# Side-chain replacements in a nanobody against an Amphibacillus glutaredoxin domain-containing protein

Target, a glutaredoxin domain-containing protein from Amphibacillus (possibly one domain of it): MSDEVITVYTSDDCIESQQMIRYLDELGIVYIEKSVSEDRRNLKQLQAKNIYSTPALIYGDKIVLGFLKDKIDRLIKKA

Starting nanobody (VHH), numbered sequentially along the chain: QVQLQESGGGLVQAGGSLTLSCAVSGLTFSSYNFGWFRQAPGKEREFVAAIRRLLGTTYYTDSVKGRFTISRDNAKNTVFLQMNSLKPEDTAVYYCAAAREFVSLLPYLEELYDYWGQGTQVTVSS

Predicted complex (target, then binder):
Amino acid sequence: MSDEVITVYTSDDCIESQQMIRYLDELGIVYIEKSVSEDRRNLKQLQAKNIYSTPALIYGDKIVLGFLKDKIDRLIKKA
Amino acid sequence: QVQLQESGGGLVQAGGSLTLSCAVSGLTFSSYNFGWFRQAPGKEREFVAAIRRLLGTTYYTDSVKGRFTISRDNAKNTVFLQMNSLKPEDTAVYYCAAAREFVSLLPYLEELYDYWGQGTQVTVSS
Repeated sequence: MSDEVITVYTSDDCIESQQMIRYLDELGIVYIEKSVSEDRRNLKQLQAKNIYSTPALIYGDKIVLGFLKDKIDRLIKKA
Repeated sequence: QVQLQESGGGLVQAGGSLTLSCAVSGLTFSSYNFGWFRQAPGKEREFVAAIRRLLGTTYYTDSVKGRFTISRDNAKNTVFLQMNSLKPEDTAVYYCAAAREFVSLLPYLEELYDYWGQGTQVTVSS
């Protein structure tokens, strides 16, 4: 089955989305990036979870909304 | 209908240079990540380079790093592969590929690419 993989929903021209991606790349972890600007299905996936902002980082049942370094760090340490 | 059309291949002597182009139509070019792969006779297709939609980050297999450069021109809907210091070992059919999603650290996984071109032959003579 797909193991839990970090998924990050992003918007084009969103500075905070770019900051999150840069940080995750710096940490050297595997994640899937899904743009809500380029694919309506990704937006629908977020709305189904009652999420209306990007960036949104999802890992299993854990969610980080916005570029919040401390929350990301805690989530990655448990991964 | 999505089309990726490679061009620029040909015969070149070792040490020479070639620029491959991949003209893309039928999709929103700026929404995609692109990669170049190559397949030599009798071998499995292998990853060469990739360029990410977000941030424009580039990735290269070790054997071409420093010699090949991937780039994209959103105004022309074209992906390029500049190949310098060519070696006979670079002889292969080169394929352009497009992916809507990106998986960090794993741009080499062929199953992540949604669309593929037909390939262009590059032959490097010794």

The site centres on the target strand from Tyr31 to Ser35 and its neighbouring helices and loops. The binder's CDR3 forms backbone hydrogen bonds with this strand, CDR2 meets the acidic target residues Asp12, Asp25 and Glu33, and CDR1 lies against target Glu38.

All structures and binding outcomes here are computational predictions, not experimental measurements. Each design is built from and compared with the template, the best design so far.

## L105V

The CDR3 replacement L105V ranks lower than the starting design. Binder Leu105 rests on target Ile29 and Val30. Valine has a shorter reach, but no reliable complex emerges to show whether that matters.

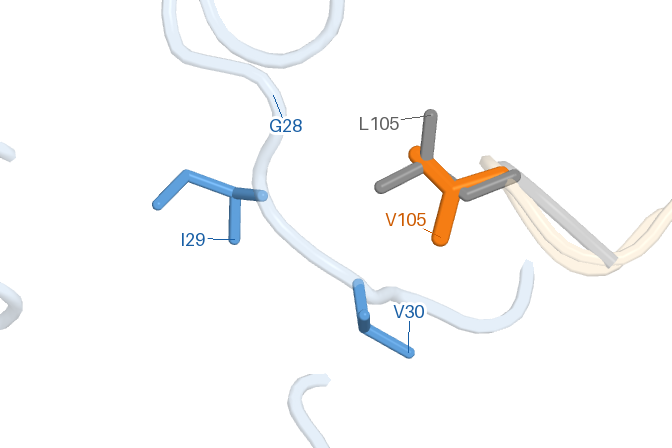
L105V near target Gly28, Ile29 and Val30, with the old side chain gray, the new one orange and target residues blue. Only one of the repeated predictions is pictured each time, with dashes for its possible hydrogen bonds; the discussion ignores those that don't recur across predictions.

## S31N and V103Y

Pairing S31N in CDR1 with V103Y in CDR3 sends computed binding sharply down. Binder Ser31 hydrogen-bonds to target Glu38, while Val103 only grazes target Val30, Tyr31 and Ile32. The new design cannot be placed with confidence, and either replacement could be responsible.

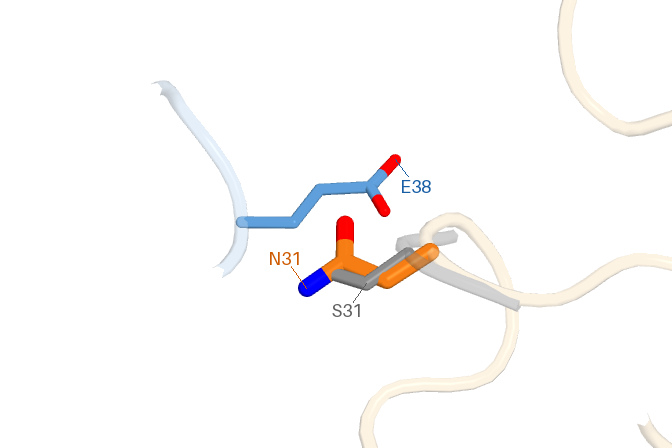
S31N beside target Glu38.

## P107Y

With P107Y in CDR3, the modelled interface improves, and this design becomes the template. Neither proline nor tyrosine keeps a lasting contact with the target. Elsewhere, binder Val103 settles onto target Ile32, and binder Arg100 stops packing against target Asp39 while keeping their salt bridge. The effect appears indirect, perhaps through a change in loop shape.

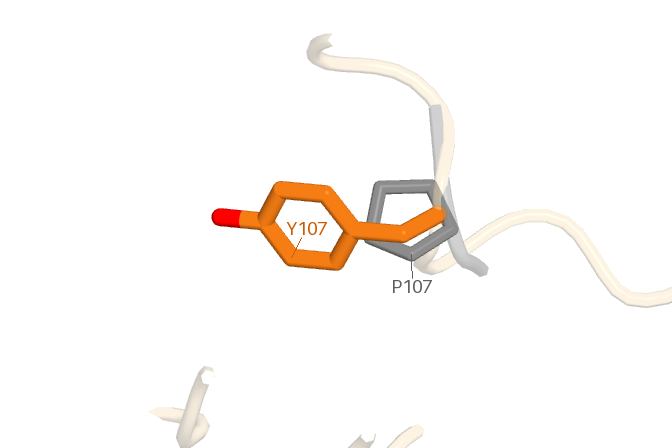
P107Y, with no target residue close enough to draw.

## R53D

R53D in CDR2 is strongly disfavored by the calculation. Binder Arg53 forms salt bridges with target Asp12 and Glu33 and leans on Glu38. Aspartate puts a negative charge among these carboxylates, and repulsion plausibly explains why no dependable binding arrangement is found.

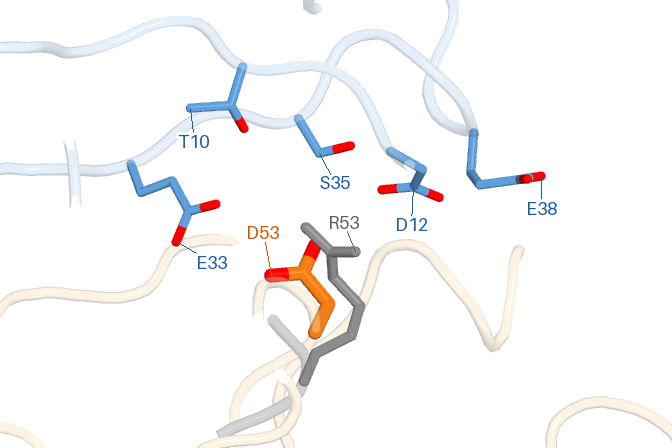
R53D among target Thr10, Asp12, Glu33, Ser35 and Glu38.

## V103I

Computed binding goes down with V103I in CDR3. Valine and the slightly larger isoleucine both sit against target Ile32, so the contacts do not explain the loss.

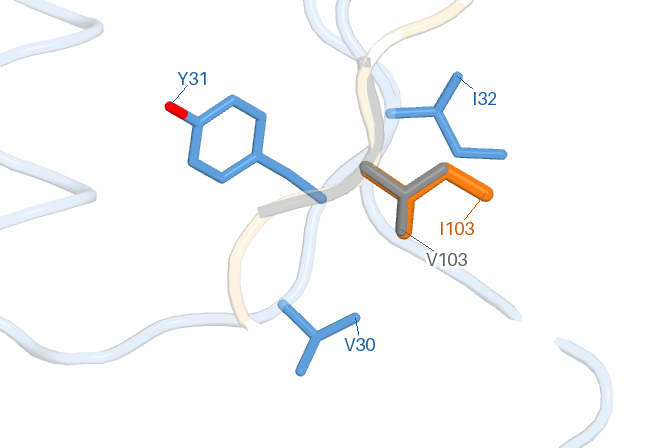
V103I alongside target Val30, Tyr31 and Ile32.

## S31L

S31L in CDR1 ranks about level with the template, which stays as it is. Leucine still touches target Glu38 but cannot make serine's hydrogen bond, and binder Arg53 loses its contact with that glutamate. The hydroxyl at position 31 therefore seems dispensable.

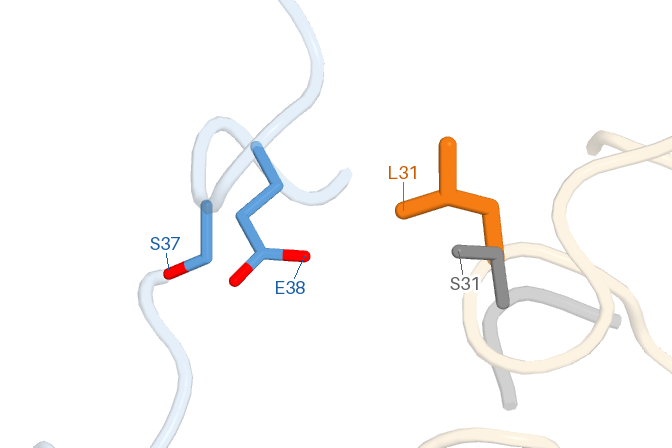
S31L next to target Ser37 and Glu38.

## L105P

L105P in CDR3 leaves computed binding essentially unchanged and is not carried forward. In the template, binder Leu105 spans target Gly28, Ile29 and Val30, whereas proline reaches only Val30. The side chain of binder Ser104 trades its hydrogen bonds to the target backbone at Ile29 and Tyr31 for bonding to Asp25, and binder Leu55 leaves target Arg22. Leucine's broad footprint apparently is not essential.

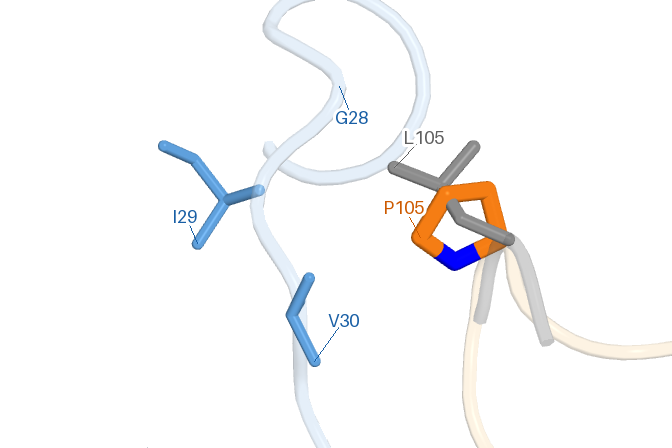
L105P facing target Gly28, Ile29 and Val30.

## V103Y and L105K

Together, V103Y and L105K in CDR3 are predicted to destabilize the complex greatly. Tyrosine keeps the contact with target Ile32, while lysine retains target Gly28 and Val30 but loses Ile29. Binder Arg53 also parts from target Glu38. A bulky ring or a charge on this nonpolar patch could be costly, but their effects cannot be separated.

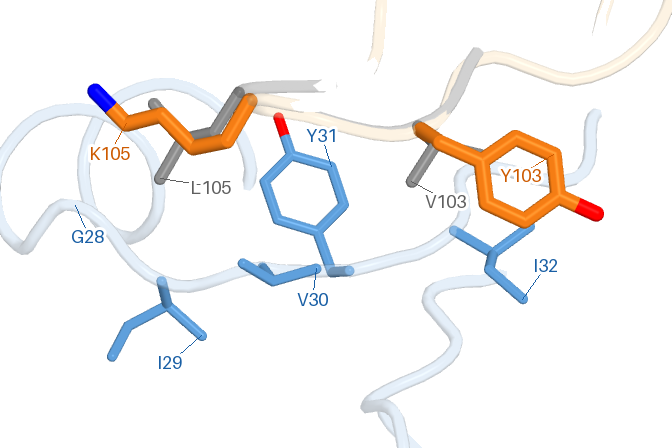
V103Y and L105K along target residues Gly28 to Ile32.

## R52L

The design carrying R52L in CDR2 ranks far lower. Binder Arg52 makes salt bridges to target Asp25 and Glu33 and a hydrogen bond to Tyr31. Leucine's side chain can supply neither kind of interaction, which probably explains why the binder's position becomes uncertain.

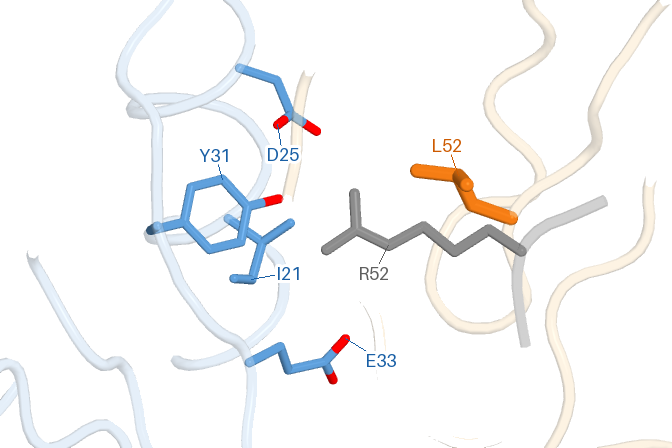
R52L amid target Ile21, Asp25, Tyr31 and Glu33.

## L54R and R100W

The calculation heavily disfavors L54R in CDR2 combined with R100W in CDR3. In the template, binder Leu54 covers target Ile21 and Glu33, and binder Arg100 pairs with target Asp39. The replacements put charge at a largely hydrophobic contact and remove it from a salt bridge. With no trustworthy model of the complex, either remains a possible cause.

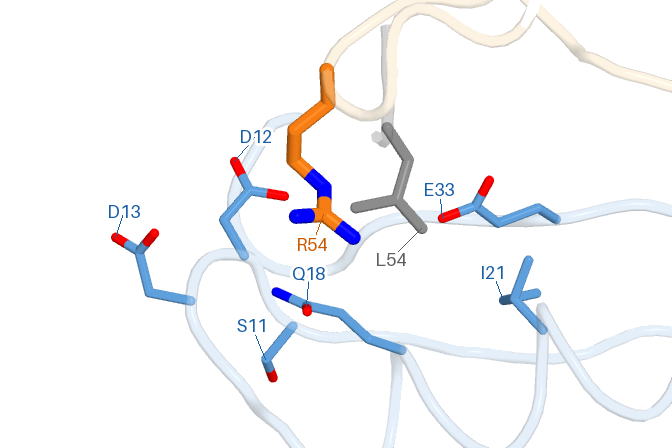
L54R with nearby target residues, including Asp12, Gln18, Ile21 and Glu33.

## L55E

The modelled interface deteriorates markedly with L55E in CDR2. Leucine lies across target Gln18 and Arg22, whereas glutamate touches only Gln18 and gains no salt bridge to the arginine. Binder Ser31 also loses its hydrogen bond to target Glu38. An extra carboxylate may be hard to accommodate against this generally acidic surface.

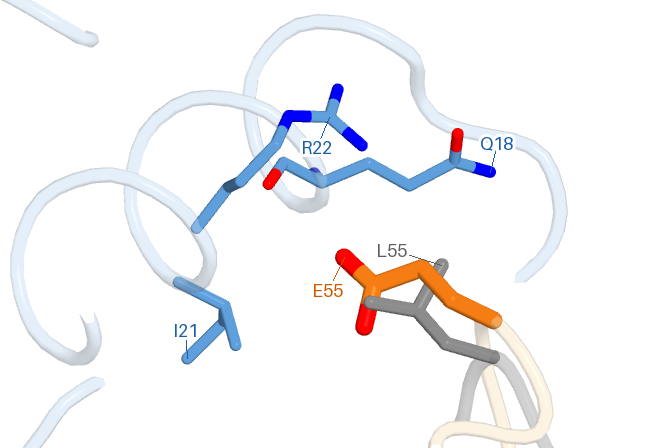
L55E opposite target Gln18, Ile21 and Arg22.

## L106N

Computed binding drops steeply with L106N in CDR3. Binder Leu106 packs against target Val30, which asparagine merely brushes. This suggests that the nonpolar contact matters and that a polar amide is a poor substitute.

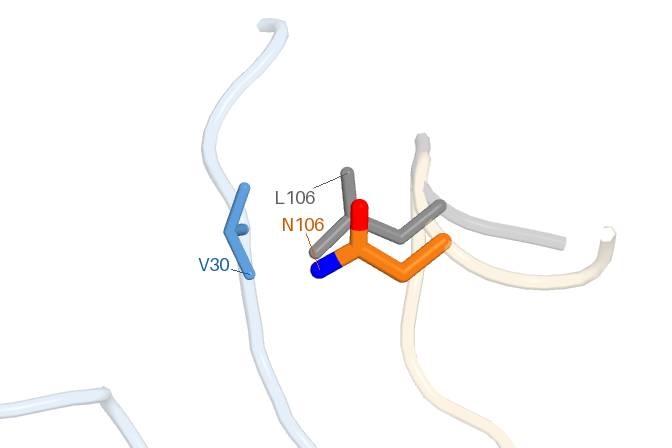
L106N beside target Val30.

## R53N and L105Q

R53N in CDR2 with L105Q in CDR3 ranks lower. Asparagine gives up the salt bridges to target Asp12 and Glu33 and only skims Glu38, while glutamine keeps target Gly28 and Val30 but loses Ile29. The hydrogen bond to target Glu38 passes from binder Ser31 to Ser30, binder Arg100 moves against target Arg41, and binder Leu55 leaves target Arg22. Lost charge pairing is a plausible cause, though it is not isolated here.

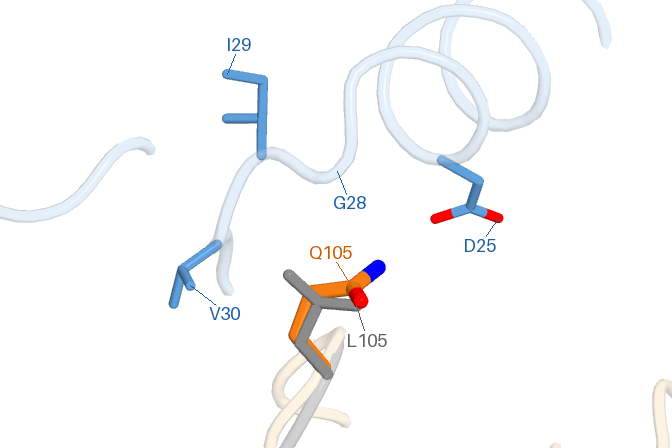
L105Q near target Asp25, Gly28, Ile29 and Val30.

## R100N and F102N

The CDR3 pair R100N and F102N is predicted to destabilize the complex severely. Binder Arg100 supplies the salt bridge to target Asp39, and binder Phe102 bonds backbone to backbone with target Glu33. Asparagine could in principle keep the backbone bond, so the lost charge or altered loop packing may be at fault, but no convincing docked structure is available to tell.

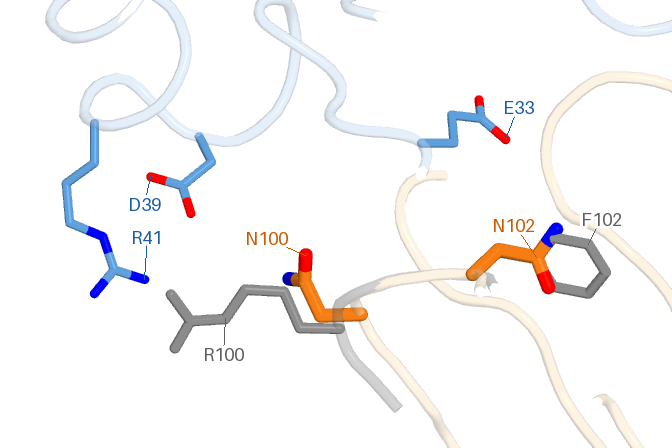
R100N and F102N with target Glu33, Asp39 and Arg41.

## S31I

S31I in CDR1 is favored by the calculation and joins P107Y in the template. Where serine bonds to target Glu38, isoleucine rests on Asp39, and binder Ser30 takes over the hydrogen bond. Binder Arg100 gains packing against target Arg41, while binder Arg53 and Leu55 lose target Glu38 and Arg22, respectively. Since leucine here makes little difference, the gain may reflect isoleucine's branching near the backbone more than hydrophobicity alone.

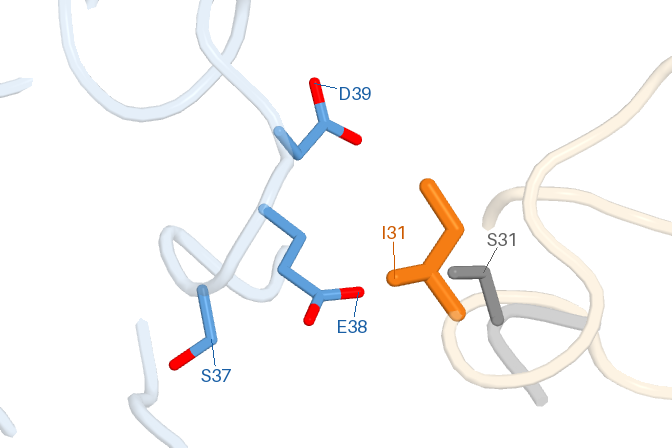
S31I by target Ser37, Glu38 and Asp39.

## R100K and L105M

With R100K and L105M in CDR3, the modelled interface deteriorates substantially. Lysine keeps the salt bridge to target Asp39 but leaves Arg41, and methionine holds target Gly28 and Val30 without Ile29. Binder Ile31 loses target Asp39, although binder Leu55 regains target Arg22. Preserving charge and hydrophobicity is not enough here, and neither replacement can be singled out.

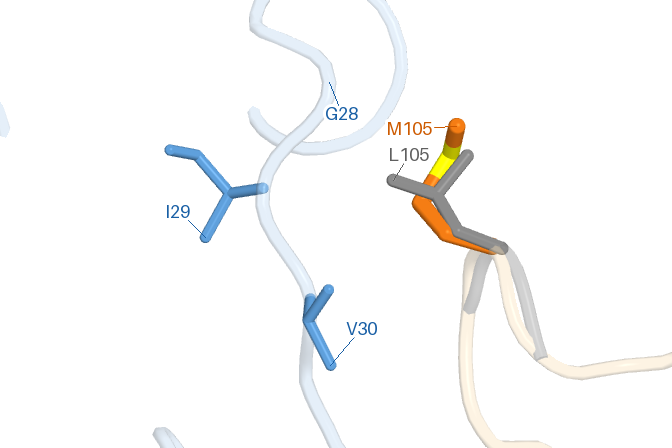
L105M against target Gly28, Ile29 and Val30.

## L105V and E110P

Computed binding goes up with L105V and E110P in CDR3, and both enter the template. Valine touches only target Val30, giving up Gly28 and Ile29, and neither residue at binder position 110 consistently meets the target. These contacts do not account for the gain. Proline might stiffen the loop or help by removing a negative charge. L105V alone ranks lower, but in the starting background, so the credit cannot go to E110P with certainty.

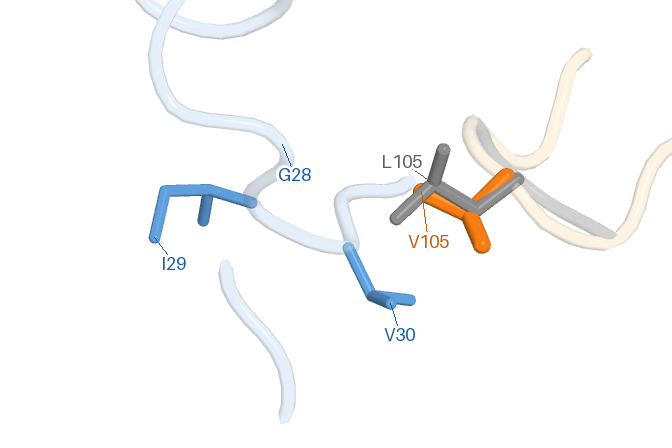
L105V next to target Gly28, Ile29 and Val30.

## R100S

R100S in CDR3 ranks lower than the template. Arginine pairs with target Asp39 and lies against Arg41 despite their like charges, whereas serine makes no persistent contact. Binder Ser30, Ile31 and Glu101 also lose contacts with target Glu38, Asp39 and Lys34, respectively, suggesting that Arg100 helps position this side of the interface.

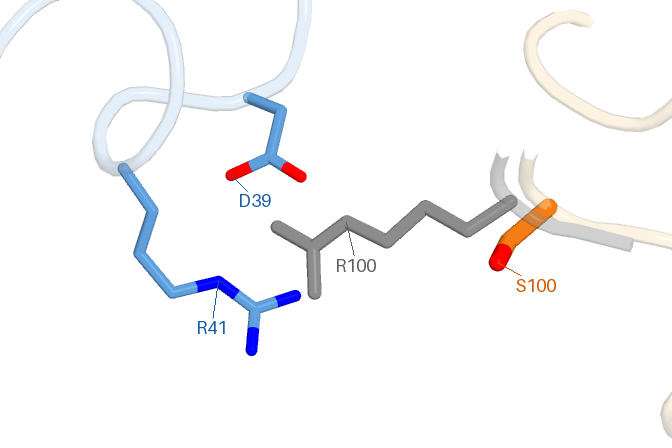
R100S near target Asp39 and Arg41.

## S31I, L105V, P107Y and E110P together

The best design overall: QVQLQESGGGLVQAGGSLTLSCAVSGLTFSIYNFGWFRQAPGKEREFVAAIRRLLGTTYYTDSVKGRFTISRDNAKNTVFLQMNSLKPEDTAVYYCAAAREFVSVLYYLPELYDYWGQGTQVTVSS

It ranks far higher than the starting nanobody, and its interface is predicted with moderate confidence. In this model, binder Arg53 pairs with target Asp12 and hydrogen-bonds to Ser35, while binder Glu101 forms a salt bridge with target Lys34.

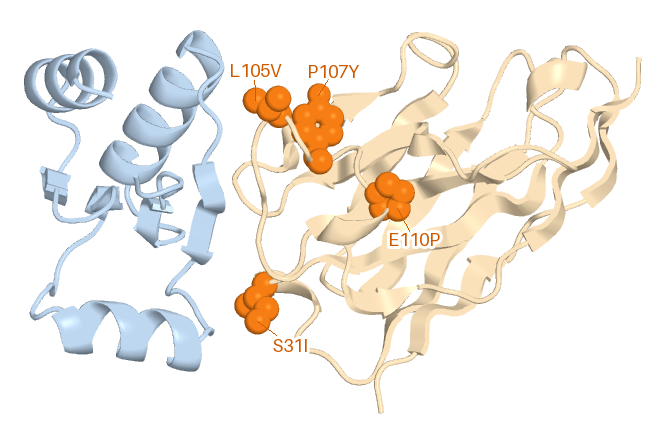
The whole final complex, with the target pale blue, the binder pale orange and the side chains that differ from the start as orange spheres.

## What this target wants from a binder

The predictions favor arginines at binder positions 52, 53 and 100, facing target Asp25, Glu33, Asp12 and Asp39. They also favor keeping nonpolar side chains at the packing contacts: binder Leu54 on target Ile21, Leu55 on target Gln18, and Leu106 on target Val30. The evidence for Leu54 comes only from a paired replacement. Binder Phe102 and Ser104 hold the target strand through backbone hydrogen bonds.

Among the residues tried, isoleucine is preferred at binder position 31 and valine at 103, while the choice at 105 appears to depend on the surrounding sequence. Binder Tyr107, and Pro110 together with Val105, are favored even though positions 107 and 110 make no lasting target contact.

The calculations argue against acidic residues at binder positions 53 and 55, removing the interface arginines, and swapping Leu106 for a polar side chain such as asparagine.